# Reading a minibinder's interface with a SnoaL-like protein, one substitution at a time

The starting design was a helical minibinder of 78 residues, modelled against a bacterial SnoaL-like domain-containing protein.

Target sequence: MTPTAIALSLHRALEAGRSGDELRRYFAPDAVTVEHPNLVRPTGGRLALAEMLAASVAGAGLLAGQKYDVHAAVEAGATAILRLTWTGVIARDTGPYRAGDELVAHIAQFVETADGLITSIETFDCYEPMPSS

Starting binder sequence: MKENVTEEEVKEVYEKLSEEEKRVLEKFLSMYGIEALKYAVKAAANEEGLESIKKVFLPDFTKEEVKIFERILEKLRQ

The predicted pose of the binder on its target:
């Protein structure tokens, strides 16, 4: 599969509510993800595969649903660069959020691959203003 | 090694928890739901998995709450 096709397949799995071990098949065992500082995660984060899979379960628990709307994709060798908008809907009242709140991020997503597997994902997330309580 | 815990097993353990343990488990479930708890029980079978759970799910838990949650996971894994 091309790097873009792999990235899009991961998006479809996430939109379908898949998480945790269901996502392992998309990744190399030593894969890492990097999220740069943003409004939701001010210090960003770097996650090894086990931590990323756990994060996908956390996301599945917090969200009633999510969507990836890809506006453009460019390939350079084993790299896919996607410009997209992510929308997440909060599942339940928790912390500052109410069930039904929408989170929106405009994302540049860099996906590196080897042997048909993701070796890294790096994101630059521009969140729209947070919903008020 | 305990791989899967059922919702019924969670209810059985919950009923035997102290009030403080119940508050910690309820805090986790209110944030992430039962499927996340089942994942955490499975992941806690090894040190890498447990550390991943602590990093991802528990950054807003106090040190004492983390210790309590670890004990709850142990009870669910037996």

The binder sat mainly along an alanine-rich helical stretch of the target. From its second helix, Tyr32 rested on the target's Ala58 and Leu62. From its third, Tyr39 lay against the target's Gly20, Ala54 and Val57, while Lys42 formed a salt bridge with the target's Asp21.

The binder's fourth helix supplied the rest. Its Ser52 met the target's Ala50 and Glu51, its Val56 covered the target's Glu51, Ala54 and Ala55, and its Phe57 leaned on the target's Val57 and Ala58. Its Lys55 paired with the target's Glu51 and reached across to a target strand at Arg46 and Leu47.

All structures and changes in binding described here are a computer model's predictions, not laboratory observations. Each design made one substitution in the binder and was compared with the parent sequence, meaning the best design up to that point.

## Serine 30 to asparagine

Changing serine 30 to asparagine was predicted to stabilize the complex. Ser30, in the second helix, had only grazed the target's Arg92 and Thr94. Asn30 made a backbone hydrogen bond to Arg92, as did its binder neighbour Met31, although Tyr32 lost touch with the target's Leu62. Because the new bonds used the binder's backbone, asparagine may have helped by settling this segment against the target loop. This design became the parent sequence.

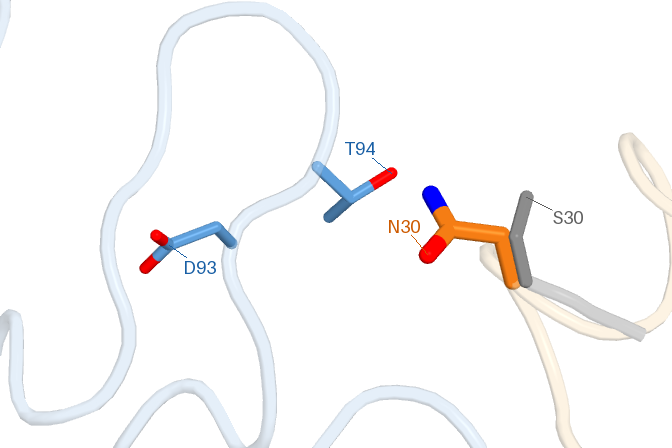
Serine 30 to asparagine, with the old side chain in gray, the new one in orange and the target's Asp93 and Thr94 in blue. Throughout, dashed lines are the polar contacts of just the one model drawn; only those that persist from model to model count as bonds in the text.

## Tyrosine 39 to arginine

The substitution of tyrosine 39 to arginine ranked far worse. In the parent sequence, the tyrosine lay on the target's Ala54 and Val57, whereas with arginine the model could not place the binder reliably. A flexible, charged side chain was probably a poor replacement for a flat ring on that nonpolar patch. Tyr39 stayed.

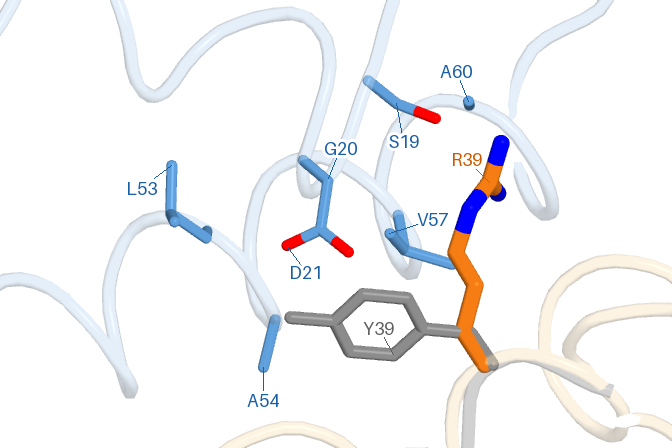
Tyrosine 39 to arginine, overlaid on the earlier design's pose, near the target's Asp21, Ala54 and Val57.

## Serine 52 to phenylalanine

Taking serine 52 to phenylalanine was predicted to be severely damaging. The small serine in the fourth helix had sat against the target's Glu51, and the variant had no dependable docked arrangement. A likely reason is that the ring needed more room than this part of the interface offered. The substitution was dropped.

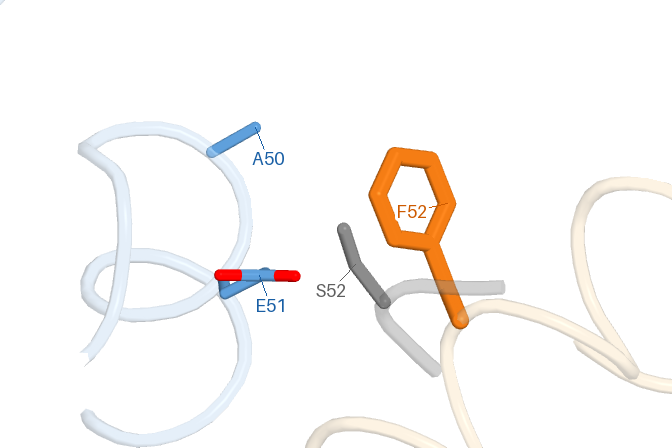
Serine 52 to phenylalanine beside the target's Ala50 and Glu51.

## Valine 41 to alanine

Trimming valine 41 to alanine made the design more likely to bind, by the model. Neither residue, in the third helix, had a lasting contact with the target, so the contacts do not explain the gain. Alanine generally suits a helix better than valine does, and it may have steadied the binder's own fold. Ala41 joined Asn30 in the parent sequence.

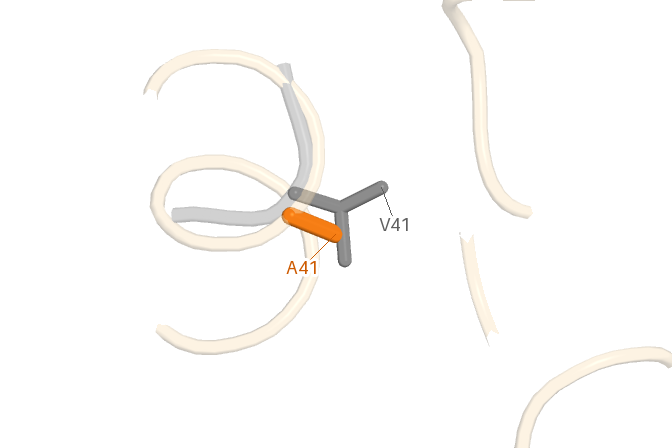
Valine 41 to alanine, with no target residue close enough to draw.

## Asparagine 46 to aspartate

Switching asparagine 46 to aspartate was predicted to be harmless, with no real gain. This binder loop position did not engage the target in either form, which may be why the added negative charge mattered so little. The parent sequence kept Asn46.

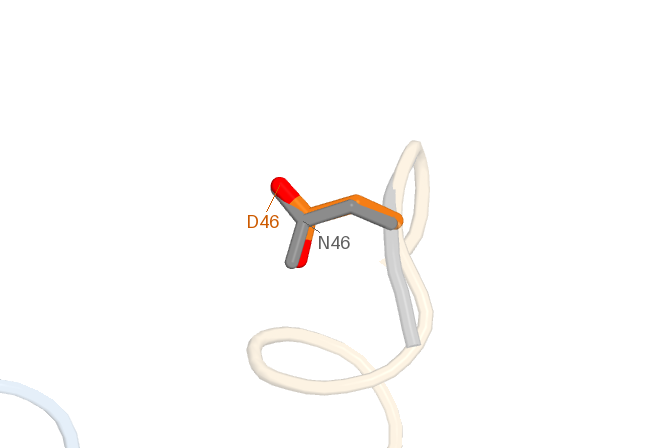
Asparagine 46 to aspartate, with no target residue in drawing range.

## Methionine 31 to isoleucine

The design changing methionine 31 to isoleucine ranked about level with the parent sequence. Ile31 preserved the backbone hydrogen bond to the target's Arg92, a bond that does not call for a particular side chain. Elsewhere, the binder's Asn30 gained a hydrogen bond to the backbone of the target's Asp93, and the binder's Glu48 came against the target's Ala50. These additions brought no clear advantage, and Met31 remained.

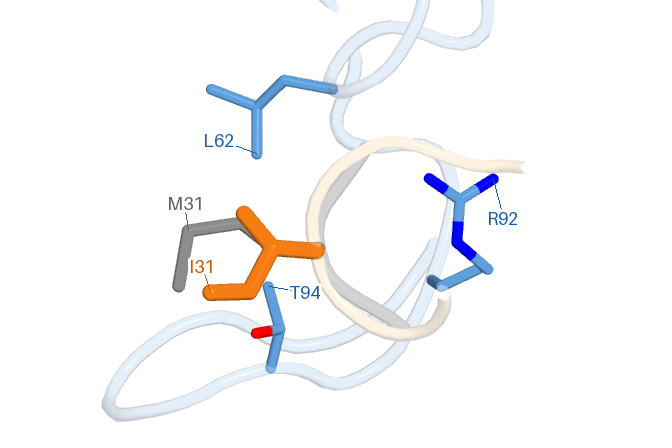
Methionine 31 to isoleucine among the target's Leu62, Arg92 and Thr94.

## Asparagine 30 to methionine

Converting asparagine 30 to methionine was predicted to destabilize the complex greatly. The backbone hydrogen bond to the target's Arg92 survived. The binder even recovered two starting contacts, Tyr32 with the target's Leu62 and Lys42 with the target's Asp21, so the contacts do not account for the loss. One possibility is that a long nonpolar side chain sat poorly beside the target's charged Arg92 and Asp93. Asn30 was retained.

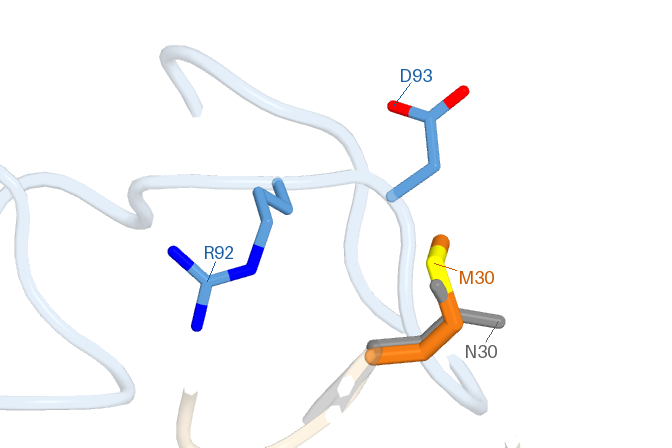
Asparagine 30 to methionine next to the target's Arg92 and Asp93.

## Tyrosine 39 to methionine

With the change of tyrosine 39 to methionine, the model judged binding far less likely. Where tyrosine had covered the target's Ala54 and Val57, methionine left the binder's placement uncertain. Since methionine is nonpolar, this suggests that greasiness alone was not enough and that the ring's breadth and rigidity mattered. The parent sequence was unchanged.

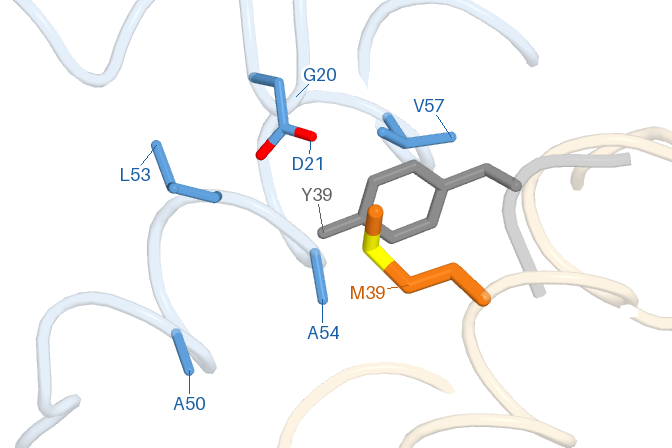
Tyrosine 39 to methionine, with target residues including Leu53, Ala54 and Val57.

## Tyrosine 39 to phenylalanine

Changing tyrosine 39 to phenylalanine was predicted to be harmful, though less so than arginine or methionine. The ring still rested on the target's Ala54 and Val57, and the binder's Tyr32 regained the target's Leu62. Phenylalanine lacks only tyrosine's hydroxyl group, so that group appears to have contributed, although no hydrogen bond was identified to explain it. Tyrosine kept its place.

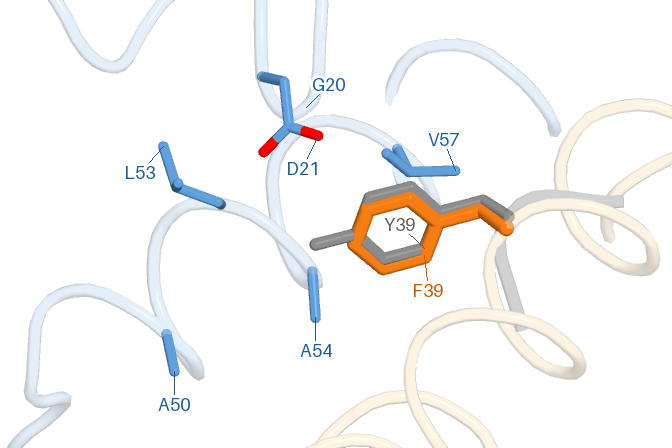
Tyrosine 39 to phenylalanine, with the target's Gly20, Asp21, Ala54 and Val57 among the residues shown.

## Tyrosine 32 to phenylalanine

The substitution of tyrosine 32 to phenylalanine was predicted to be tolerated, leaving the ranking essentially unchanged. Both rings lay against the target's Ala58. Here, unlike at position 39, the hydroxyl seemed dispensable, presumably because the ring did the work. With nothing gained, Tyr32 stayed.

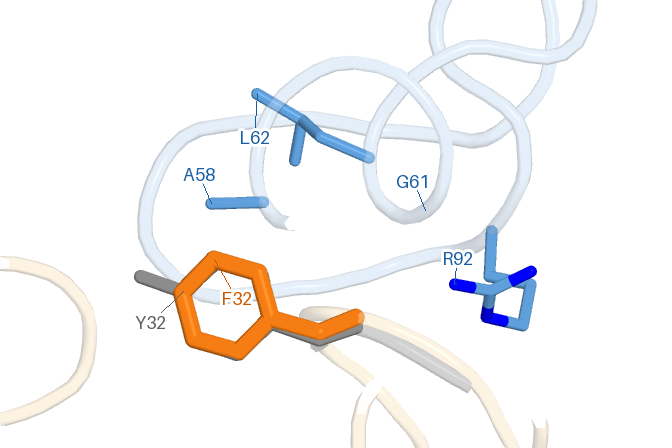
Tyrosine 32 to phenylalanine near the target's Ala58, Gly61, Leu62 and Arg92.

## Asparagine 30 to leucine

Taking asparagine 30 to leucine ranked much worse. The backbone bond to the target's Arg92 persisted, and the binder's Glu48 picked up a contact with the target's Ala50, so again no lost contact explained the result. Together with methionine, leucine suggested that this position favored a compact polar side chain over a larger nonpolar one. It was not carried forward.

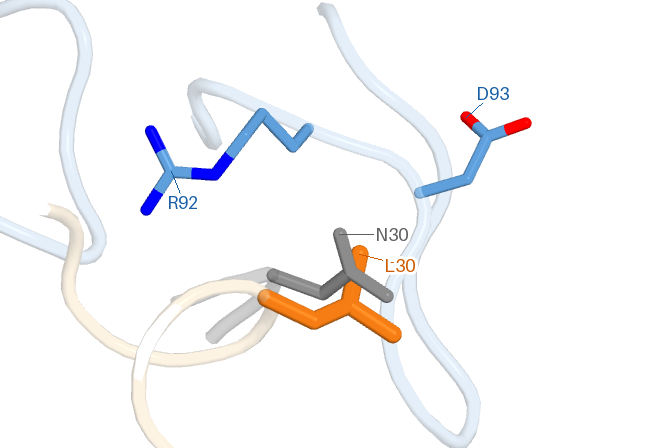
Asparagine 30 to leucine alongside the target's Arg92 and Asp93.

## Serine 52 to valine

Changing serine 52 to valine was predicted to be advantageous. In the parent sequence, serine touched only the target's Glu51, while valine reached Ala50 as well. Across the interface, the binder's Leu29 gained a backbone hydrogen bond to the target's Arg92. Valine plausibly added enough nonpolar bulk to fill a shallow space that could not hold phenylalanine. The parent sequence now carried Asn30, Ala41 and Val52.

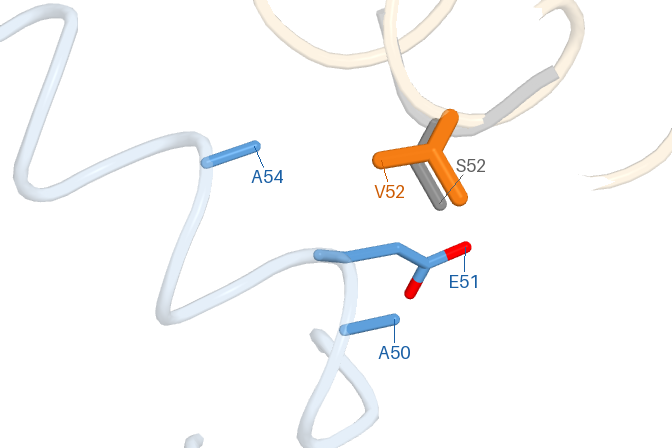
Serine 52 to valine with the target's Ala50, Glu51 and Ala54.

## Methionine 31 to threonine

Switching methionine 31 to threonine was predicted to be neutral. Threonine kept the backbone bond to the target's Arg92 and added a hydrogen bond to the target's Thr94, while the binder's Lys55 slipped off the target's Leu47. The gain and loss may have offset each other, or the new bond may have been worth little more than one to water. Met31 was kept.

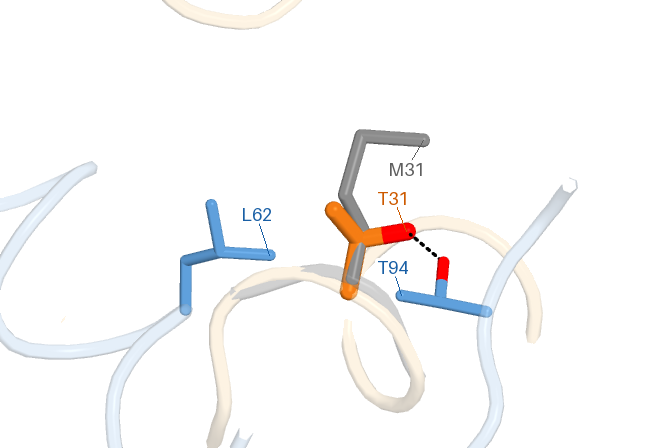
Methionine 31 to threonine near the target's Leu62 and Thr94.

## Glutamate 51 to lysine

Changing the binder's glutamate 51 to lysine left the design ranked about the same. This fourth-helix residue, distinct from the target's Glu51, made no persistent contact with the target whichever charge it carried. The binder's Lys55 again lost its contact with the target's Leu47, hinting that this contact was not critical by itself. The substitution was not adopted.

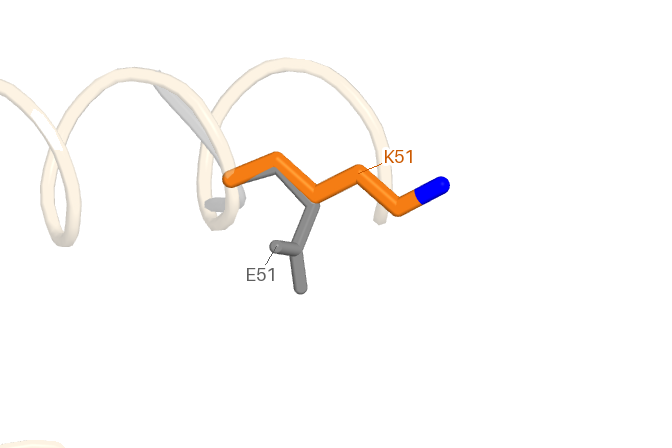
The binder's glutamate 51 to lysine, with no target residue near enough to show.

## Glycine 33 to asparagine

The substitution of glycine 33 to asparagine was predicted to be very harmful. Gly33, in the loop after the second helix, had brushed the target's Arg92, whereas Asn33 lightly touched the target's Ala60 and Gly61. The binder's Tyr32 gained a backbone bond to Arg92 as Leu29 lost its own, and Lys55 left the target's Leu47. Glycine bends the backbone with unusual ease and takes little space, so replacing it may have distorted or crowded this turn. Gly33 remained.

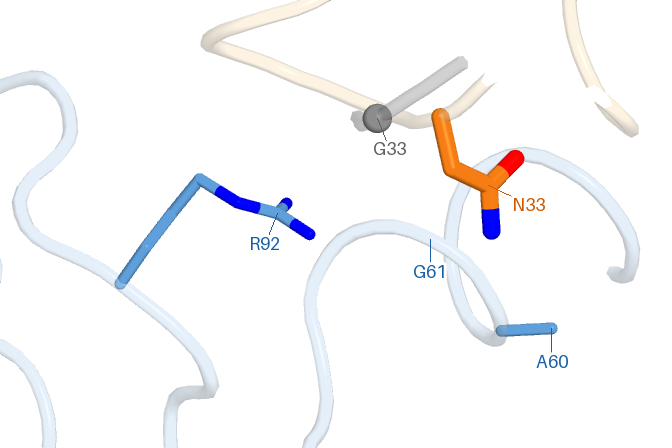
Glycine 33 to asparagine by the target's Ala60, Gly61 and Arg92.

## Lysine 55 to valine

Converting lysine 55 to valine was predicted to destabilize the complex sharply. The lysine had hydrogen-bonded to the backbone of the target's Arg46, lain against its Leu47 and Glu51, and formed a salt bridge with that glutamate. Valine sustained none of these contacts, most likely because it had neither the reach nor the positive charge. The parent sequence kept Lys55.

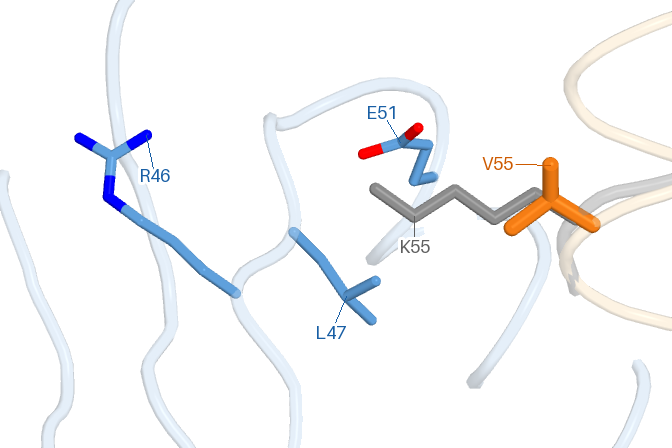
Lysine 55 to valine opposite the target's Arg46, Leu47 and Glu51.

## Lysine 55 to glycine

The design taking lysine 55 to glycine ranked worse. Glycine likewise gave up the contacts with the target's Arg46, Leu47 and Glu51, supporting the idea that the lysine side chain served as an anchor. The penalty was smaller than for valine, a difference the contacts leave unexplained. Lysine again stayed.

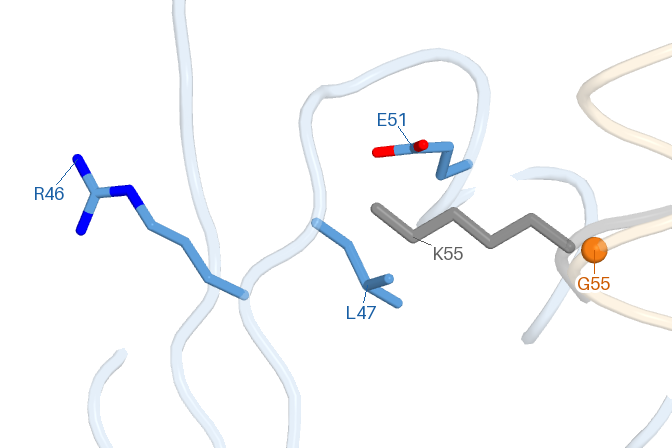
Lysine 55 to glycine, shown with the target's Arg46, Leu47 and Glu51.

## Glutamate 19 to proline

Changing glutamate 19 to proline was predicted to be tolerated, without benefit. Neither residue held a contact with the target. Proline often disrupts helices, but this position lay near the start of the second helix, where its ring was probably easier to accommodate. The substitution was left out.

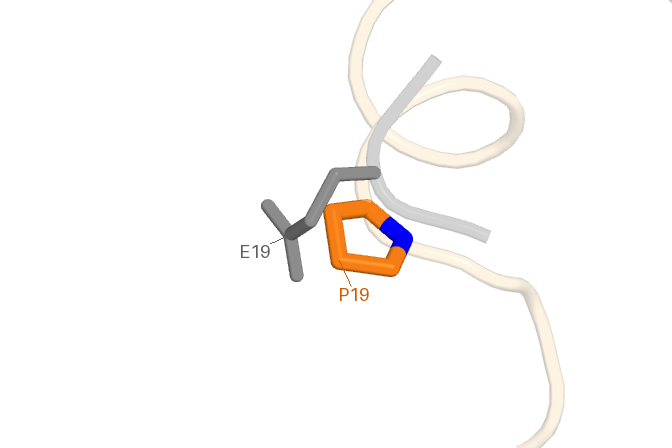
Glutamate 19 to proline, with no target residue close enough to appear.

## The design with Asn30, Ala41 and Val52

The best design combined serine 30 to asparagine, valine 41 to alanine and serine 52 to valine. It ranked far better than the starting design, and its interface was predicted with confidence.

Final binder sequence: MKENVTEEEVKEVYEKLSEEEKRVLEKFLNMYGIEALKYAAKAAANEEGLEVIKKVFLPDFTKEEVKIFERILEKLRQ

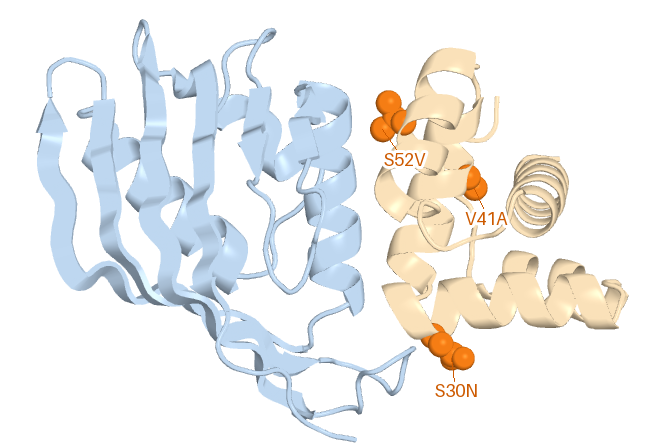
The whole final complex, with the target in pale blue, the binder in pale orange and the substituted Asn30, Ala41 and Val52 side chains as orange spheres.

## What this target wants from a binder

The predictions favored nonpolar cover along the target's helical face. The binder's Tyr39 lay on the target's Ala54 and Val57 and was best left as tyrosine: phenylalanine ranked worse, and arginine and methionine far worse. At binder position 32, over the target's Ala58, either tyrosine or phenylalanine served. Binder position 52 favored compact valine against the target's Ala50 and Glu51, and strongly disfavored bulky phenylalanine. The binder's Val56 and Phe57 completed this surface but were never varied.

At one edge, the model favored the long, positively charged Lys55, which linked the target's Glu51 with the backbone of its Arg46. At the other, binder residues 29 to 31 held the target's Arg92 through their backbone. That segment did best with polar asparagine at position 30 and glycine at 33, while position 31 accepted methionine, isoleucine or threonine. The predictions argued against large nonpolar residues at 30, asparagine at 33 and short, uncharged residues at 55.

Away from the interface, alanine was favored over valine at binder position 41, and the substitutions at 19, 46 and 51 made little difference. Extra contacts alone were an unreliable guide, since several designs gained them and still ranked the same or worse.